Design review of an antibody Fv against UPF0235 protein UU76_C0008G0013

The target is the bacterial UPF0235 protein UU76_C0008G0013.

Target sequence: MRVTVFVKLKAKQEKIEKISDTELQVWLREQPVEGKANKELIKLLAKHLKVPQKNIEIISGKTSKHKILEIIM

Starting Fv, numbered sequentially along each chain (H: heavy, L: light; target residues have no prefix): VH: QVQLQESGPGLVKPSQTLSLTCTVSGYSNIEYMPWNWIRQHPGKGLEWIGYIGALDLTNYNPSLKSRVTISRDTSKNQFSLKLSSVTAADTAVYYCARLGGEENYWGQGTLVTVSS VL: DVVMTQSPLSLPVTLGQPASISCRSSQSLLYSEGRNLLEWFQQRPGQSPRLLIYGASNRASGVPDRFSGSGSGTDFTLKISRVEAEDVGVYYCYQYLGNSPTFGQGTKLEIK

Folding the sequences together gives this model.
Amino acid sequence: MRVTVFVKLKAKQEKIEKISDTELQVWLREQPVEGKANKELIKLLAKHLKVPQKNIEIISGKTSKHKILEIIM
Amino acid sequence: QVQLQESGPGLVKPSQTLSLTCTVSGYSNIEYMPWNWIRQHPGKGLEWIGYIGALDLTNYNPSLKSRVTISRDTSKNQFSLKLSSVTAADTAVYYCARLGGEENYWGQGTLVTVSS
Amino acid sequence: DVVMTQSPLSLPVTLGQPASISCRSSQSLLYSEGRNLLEWFQQRPGQSPRLLIYGASNRASGVPDRFSGSGSGTDFTLKISRVEAEDVGVYYCYQYLGNSPTFGQGTKLEIK
């Protein structure tokens, strides 16, 4: 499934919110250090979706706050 | 043993909404898996309708998207299909299923006839 | 949209002989770590479909070892080493990469 994810960094709390049928807003505590934020995004999503981290790939927007992910549920 | 069972009216009149429910038994937590609806027209192949996954993320077949709603009731271990504005072309056997990967389950299928 | 094309659509086979069914996708079905998001299903007359092969080449639980799957990317094959009477039915390939999961048209296997 392809899911659009909007990321906000340096948040007080980690949070996931569904925006639409295929869109999520995600808040991360992480600094805007590229690569680290992406790793924490995948970890947080894997935990909440109850899927292995290897089932989540960023296919577009690795350096953007607007990402497209391929998720195997 | 996981079992899926479709339920709903076998006859629906044109222009009405087709409404089906799938009951999942032998599985304690349906909110994280993708649950699919598939149909098969008489003498034809399988057509994917859509699914609902974790966080209620949903996907629909583009040819049906304007008429389809899939929802889930976790408290009853059920998920449902609504297909609006039906015609005779929507006559088919409807299946609920869990697809994609080693965990793979199908319901028995239920025939829905659209006729006046 | 990914188009799945099966060949042949009709497959008459003599009992005890091999059978081969081809499935081609319009786009690569490779996911990370070499995983192909392709499955094969069997539908016997009057029954629901059942999973035969997942990940292009892995037999599902309870599937006889005369069934095997191969291929990667866009070209996939299901083989039955020795056809038995119980193998009569329709075989579908299925892909689930992206937002439009798609079945092939089906291949009807019949005994000559």

Every structure and every change in binding described here is a prediction, and none has been measured.

The first design makes L:N99Y, and computed binding is essentially unaltered. L:Asn99, in CDR-L3, lies against Arg2 and hydrogen-bonds to its backbone. Tyrosine keeps the side-chain contact and gives up the bond, which suggests that the bond is dispensable or that the ring makes up for it. The starting Fv remains the template on which the next change is made.

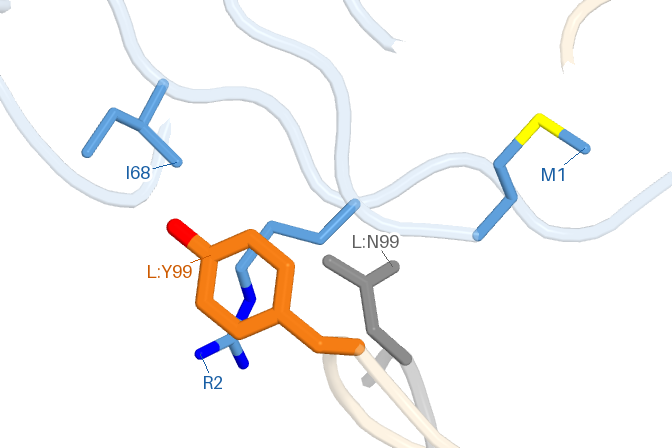
L:N99Y beside Met1, Arg2 and Ile68, with the old side chain in gray, the new one in orange and target residues in blue. In every panel, a dashed line is a polar contact in that particular model; the description keeps to bonds found in a majority of the models.

With H:G53E, predicted affinity comes out far behind the template. H:Gly53, in CDR-H2, only grazes Met73. Glutamate reaches both Met1 and Met73, but nearby H:Leu57 loses Val3 and Met73, and L:Ser32 loses its hydrogen bond to the Lys54 backbone. A long, charged side chain probably sits poorly between two methionines, where it would shed water without an obvious partner for its charge. Glycine stays.

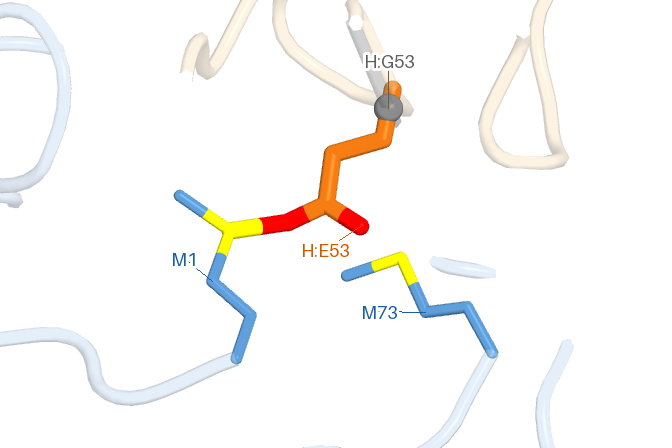
H:G53E with the target's Met1 and Met73.

Variant H:L57Y is modelled as a severely compromised binder. H:Leu57 sits in the middle of a largely hydrophobic patch made of Met1, Val3, Thr22, Leu24 and Met73. With tyrosine there, the Fv cannot be placed reliably on the target, so there are no new contacts to interpret. The likely reason is that a site suited to leucine has no room for a long, rigid ring with a polar tip. The change is dropped.

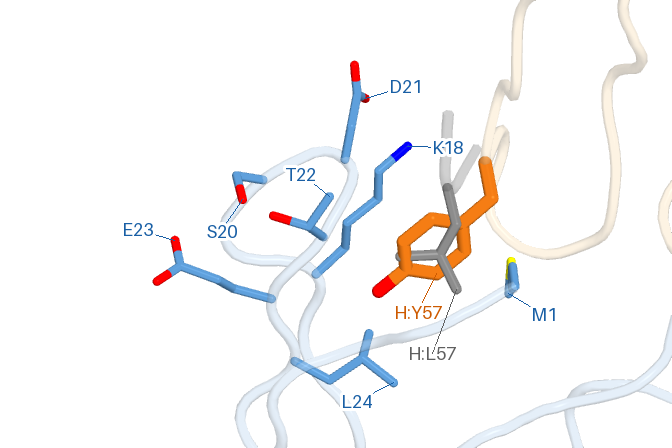
H:L57Y with Met1, Lys18, Ser20, Asp21, Thr22, Glu23 and Leu24.

For H:L55F, the prediction is a large impairment. H:Leu55 rests against Leu24 and Leu49, and phenylalanine keeps both while extending to Ile16. Around it, however, H:Ala54 leaves Leu49, H:Tyr32 leaves Lys50, and H:Leu57 trades Met73 for Lys18 and Asp21. The ring appears to gain its extra reach by displacing its neighbours, and leucine is retained.

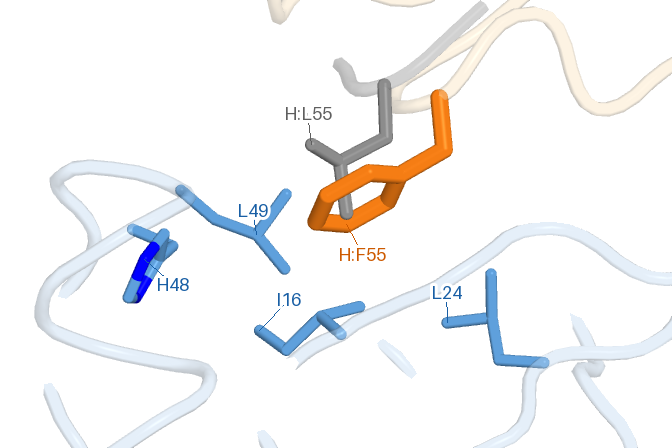
H:L55F with Ile16, Leu24, His48 and Leu49.

Binding computed for H:A54V is much weaker. The methyl of H:Ala54 touches Leu49, and valine adds Met73. H:Leu57 again loses Met73 and picks up Lys18, while H:Thr58 loses its packing against Asp21. Valine suits the hydrophobic surroundings chemically, so the trouble is probably its shape: a branch next to the backbone is hard to accommodate in a closely fitted loop. The template keeps alanine.

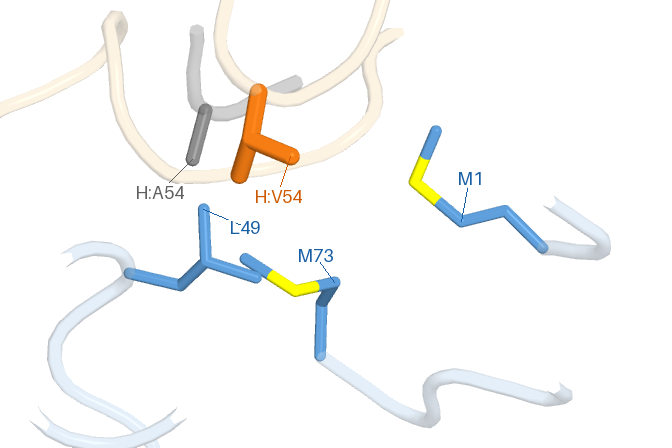
H:A54V with Met1, Leu49 and Met73.

The predicted affinity of L:R35P falls behind the template. L:Arg35, in CDR-L1, lies along Lys54 and hydrogen-bonds to its backbone and to Asn55, both helical residues. Proline holds no lasting contact with the target, and the bond from L:Ser32 to Lys54 goes too. Arginine's polar contacts seem to be worth more than any repulsion from the nearby lysine, although proline may also distort the loop. Arginine stays.

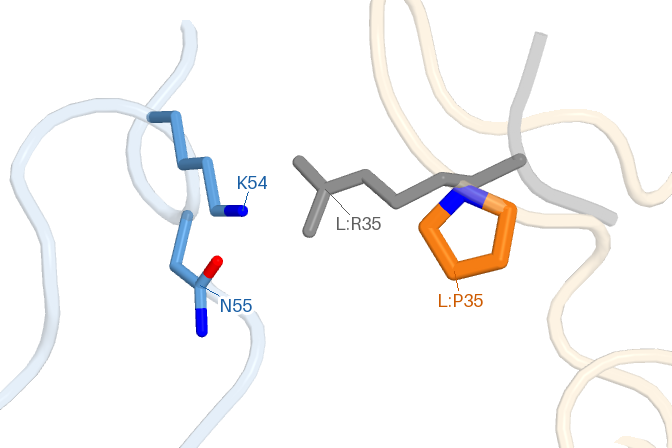
L:R35P with Lys54 and Asn55.

Variant L:Y31F is predicted to be an improved binder. L:Tyr31 lays its ring against Asn55, Glu57, Glu70 and Ile72 and hydrogen-bonds to the backbone of Asn55, Ile56, Glu57 and Glu70. Phenylalanine keeps the ring contacts and forms none of those bonds. The contacts alone do not explain the gain, though in this setting the hydroxyl may cost more to strip of water than its bonds repay. This design becomes the template.

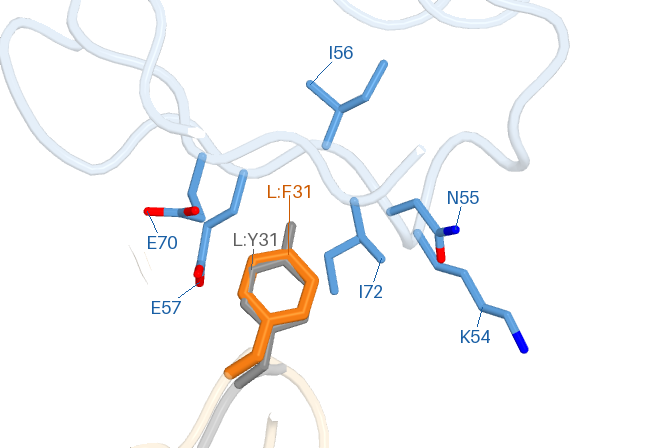
L:Y31F with Lys54, Asn55, Ile56, Glu57, Glu70 and Ile72.

For L:R35L, a large impairment is expected. Leucine removes the like charge beside Lys54, but it cannot replace arginine's hydrogen bonds to that residue's backbone or to Asn55, and no dependable binding arrangement emerges. Together with the proline result, this suggests that the position needs polar reach. The template is unchanged.

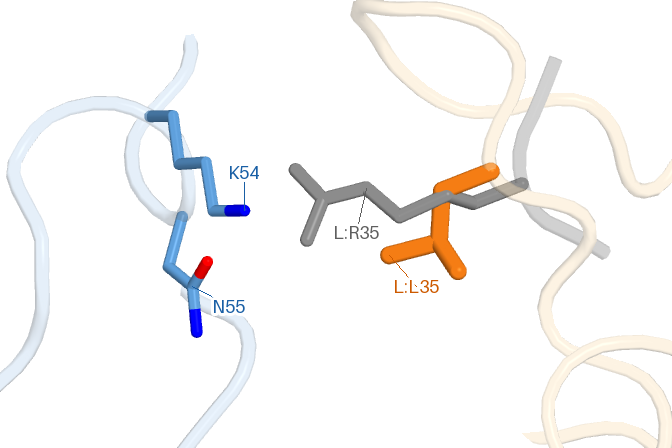
L:R35L with Lys54 and Asn55.

Computed binding for H:G53A is tighter. Where glycine only brushed Met73, the alanine methyl makes proper contact with it. The gain comes even though L:Ser32 loses its bond to Lys54 and L:Arg35 no longer lies against that residue. Read alongside H:G53E, the result points to a small gap that welcomes a methyl group but not a long, charged chain. H:Ala53 joins L:Phe31 in the template.

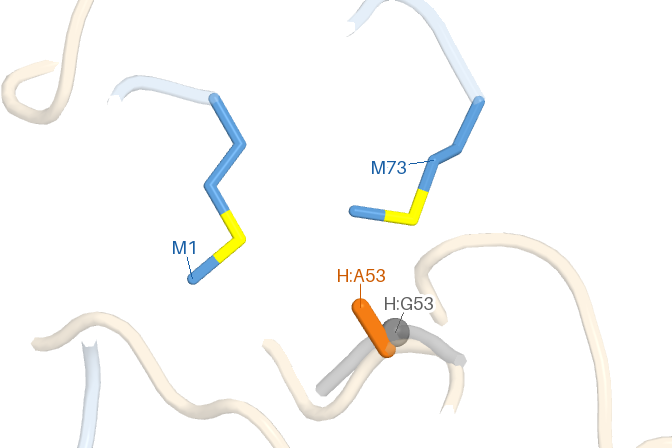
H:G53A with Met1 and Met73.

When L:R35L is made on this new template, predicted affinity comes out far behind. The bonds to Lys54 and Asn55 disappear and the Fv settles differently on the target, with L:Leu35 against Glu17 and L:Leu97 away from Glu70. The Glu17 contact is best read as a symptom of that displacement. Arginine, which is kept, probably helps hold the light chain in position.

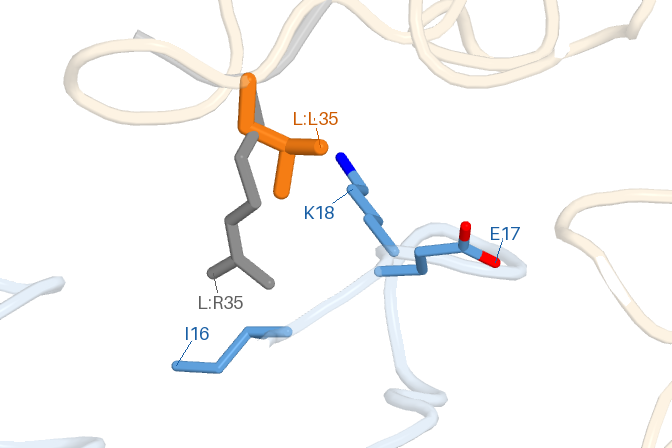
L:R35L with Ile16, Glu17 and Lys18, the previous binder overlaid on the new pose.

Variant H:P34D/H:Y51R/H:T58I/L:S100H is modelled as an improved binder. H:Asp34 touches Met73 as proline did, and H:Arg51 takes over tyrosine's contact with Met1. H:Ile58 keeps the backbone-to-backbone hydrogen bond with Asp21 and replaces threonine's additional hydrogen bond with packing against that residue. Neither serine nor histidine at L:100 engages the target consistently. Elsewhere, H:Ala53 now reaches Met1, H:Asp56 rests against Lys18, and L:Arg35 regains its packing with Lys54. The overall fit looks closer, but no single change can be given the credit. All four pass into the template.

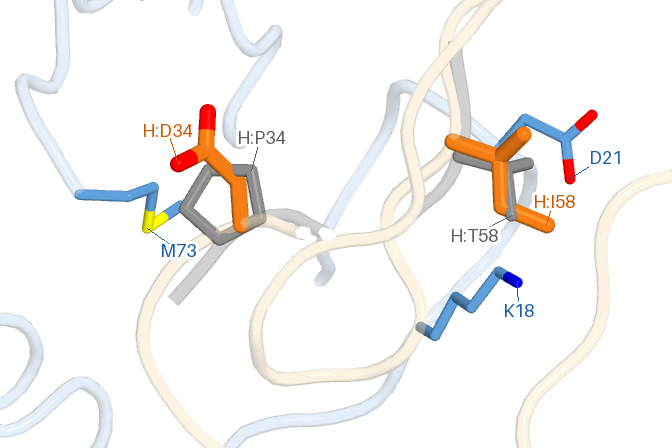
H:T58I and H:P34D with Lys18, Asp21 and Met73.

For H:I58F/H:R98Y/L:L37I/L:N99R, the prediction is a large impairment. H:Phe58 keeps its contacts with Asp21 and adds Lys18, while L:Ile37 touches Ile72 as leucine did. H:Tyr98, in CDR-H3, loses the bond that arginine made to the Met73 backbone, and L:Arg99 replaces asparagine's contacts with a positive charge close to Arg2. L:Tyr96 gains Ile72 and L:Gly98 gains a backbone bond to Arg2, but the heavy chain loosens: H:Tyr32 leaves Leu49, H:Ala53 leaves Met1, and H:Asp56 stops resting on Lys18. Charge repulsion and crowding are both plausible causes, and this design cannot separate them. None of the changes is kept.

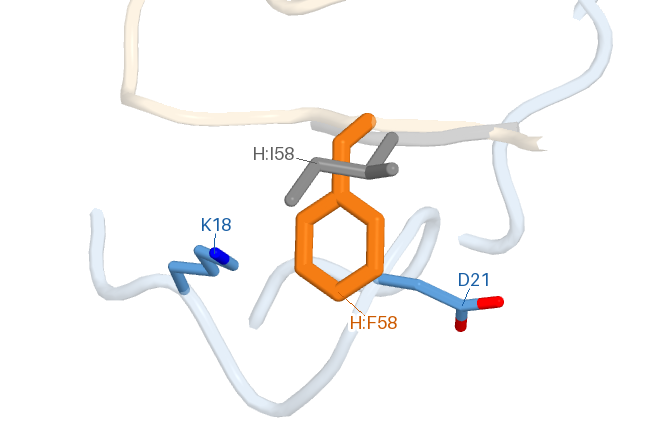
H:I58F with Lys18 and Asp21.

Computed binding for H:R98Q is about the same as the template's. Glutamine loses the hydrogen bond to the Met73 backbone and finds no regular partner, and L:Arg35 also lets go of the backbone and side chain of Lys54. The Met73 bond therefore seems to matter little, and its loss alone is unlikely to explain the previous design. With nothing gained, arginine stays.

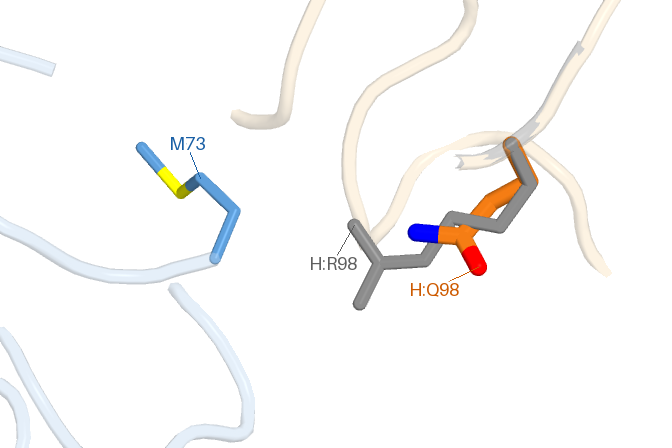
H:R98Q with Met73.

The predicted affinity of H:D34V/H:R51Y/H:I58T/L:F31Y comes out far behind the template. Three of these changes restore starting residues. H:Val34 still touches Met73, H:Tyr51 still touches Met1, H:Thr58 recovers its extra hydrogen bond to Asp21, and L:Tyr31 bonds to the backbone of Asn55, Glu57 and Glu70. Meanwhile H:Ala53 loses Met73 and H:Asp56 loses its packing with Lys18. A poorer seating of CDR-H2 may outweigh the added hydrogen bonds, but the loss cannot be pinned on one change. The set is discarded.

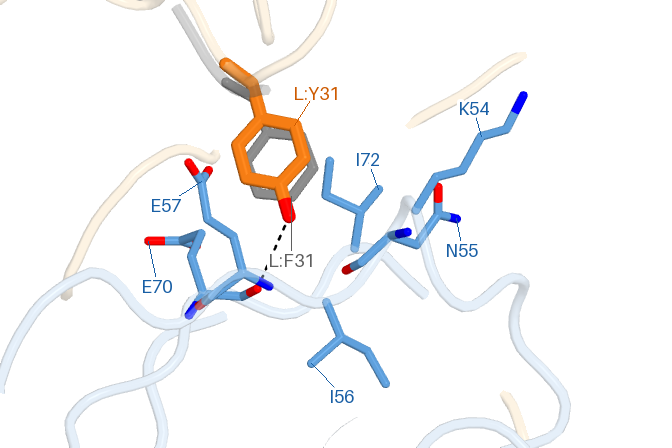
L:F31Y with Lys54, Asn55, Ile56, Glu57, Glu70 and Ile72.

Variant L:F31Y, with no other change, is predicted to be roughly equivalent to the template. Tyrosine restores its original backbone hydrogen bonds and keeps the ring contacts, while L:Arg35 loses its packing with Lys54. The earlier advantage of phenylalanine thus seems to depend on the surrounding sequence, although in neither setting does the hydroxyl bring a predicted benefit. The previous design's loss probably involves its heavy-chain changes, alone or in combination with tyrosine. Phenylalanine remains.

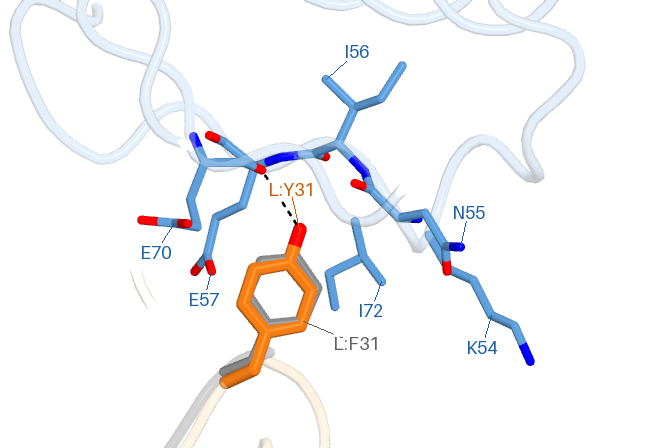
L:F31Y alone, with Lys54, Asn55, Ile56, Glu57, Glu70 and Ile72.

For L:F31V, the prediction is a wash. Valine gives up the ring's contacts with Asn55, Glu57 and Glu70 and only skims Ile72. L:Arg35 loses its packing with Lys54, but L:Glu33 now lies against that residue and L:Ser32 hydrogen-bonds to Glu57. The loop may be compensating through these neighbours, and the ring looks less important than its broad footprint would suggest. The template is unchanged.

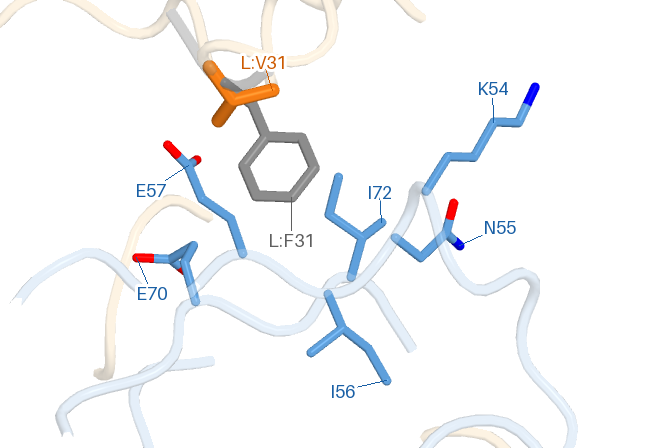
L:F31V with Lys54, Asn55, Ile56, Glu57, Glu70 and Ile72.

Binding computed for L:S32G is essentially unaltered. Serine's hydrogen bond to the Lys54 backbone gives way to a bond from the glycine backbone to Glu57. L:Arg35 loses its backbone bond and packing with Lys54, though no change is seen at Asn55. CDR-L1 again appears able to exchange one polar contact for another at little cost. Serine is retained.

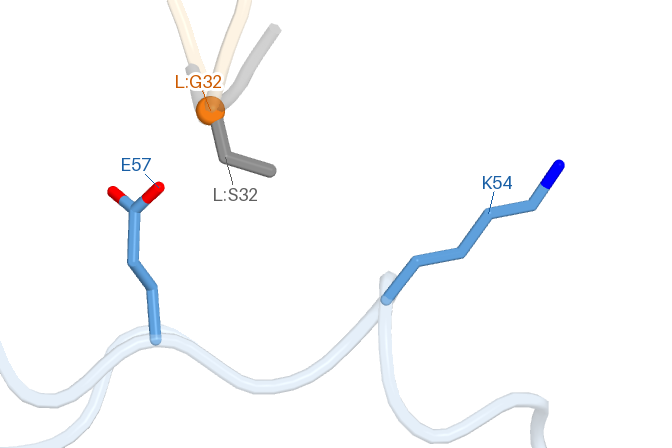
L:S32G with Lys54 and Glu57.

The predicted affinity of H:M33Y comes out about even with the template. H:Met33, in CDR-H1, is only marginally in contact with Met73, and tyrosine is similarly marginal against Lys50 and Met73. H:Arg98 loses its bond to the Met73 backbone, again with no evident penalty. The position seems too peripheral for a ring to add much, and methionine stays.

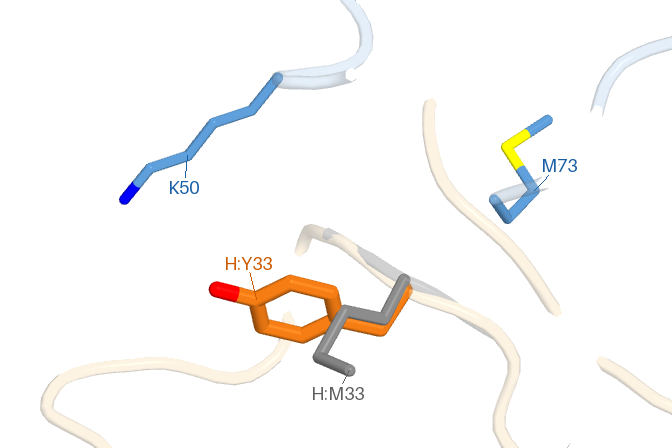
H:M33Y with Lys50 and Met73.

The best design overall carries H:P34D/H:Y51R/H:G53A/H:T58I/L:Y31F/L:S100H. It is predicted to bind far better than the starting Fv, and its interface is modelled with confidence.

Its sequence: VH: QVQLQESGPGLVKPSQTLSLTCTVSGYSNIEYMDWNWIRQHPGKGLEWIGRIAALDLINYNPSLKSRVTISRDTSKNQFSLKLSSVTAADTAVYYCARLGGEENYWGQGTLVTVSS VL: DVVMTQSPLSLPVTLGQPASISCRSSQSLLFSEGRNLLEWFQQRPGQSPRLLIYGASNRASGVPDRFSGSGSGTDFTLKISRVEAEDVGVYYCYQYLGNHPTFGQGTKLEIK

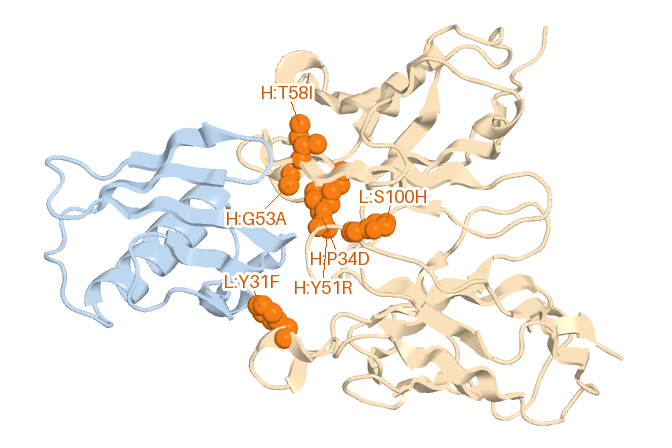
The whole final complex, with the target in pale blue, the binder in pale orange and the side chains that differ from the start as orange spheres.

The predictions favor a binder that fits CDR-H2 closely to the hydrophobic surface formed by Met1, Val3, Leu24, Leu49 and Met73. That means alanine at H:53 and H:54 and leucine at H:55 and H:57. The methyl at H:53 is the only enlargement that helps on its own. Glutamate there, valine at H:54 and aromatic rings at H:55 or H:57 are all best avoided, even where they add contacts. Beside this core, H:58 pairs its backbone with Asp21 in every variant tried there. H:Asp34, H:Arg51, H:Ile58 and L:His100 are supported as a group and are best carried together.

On the light chain, the predictions favor a long hydrogen-bond donor at L:35, where arginine reaches Asn55 and the Lys54 backbone and both leucine and proline do harm. Phenylalanine is a sound choice at L:31, though tyrosine and valine do about as well in the best design. L:32, L:99, H:33 and H:98 each tolerate the single change tried, while a positive charge at L:99, next to Arg2, is suspect but untested alone. Above all, the predictions reward side chains sized to leave the seating of CDR-H2 undisturbed, together with a polar hold on the target near Asn55.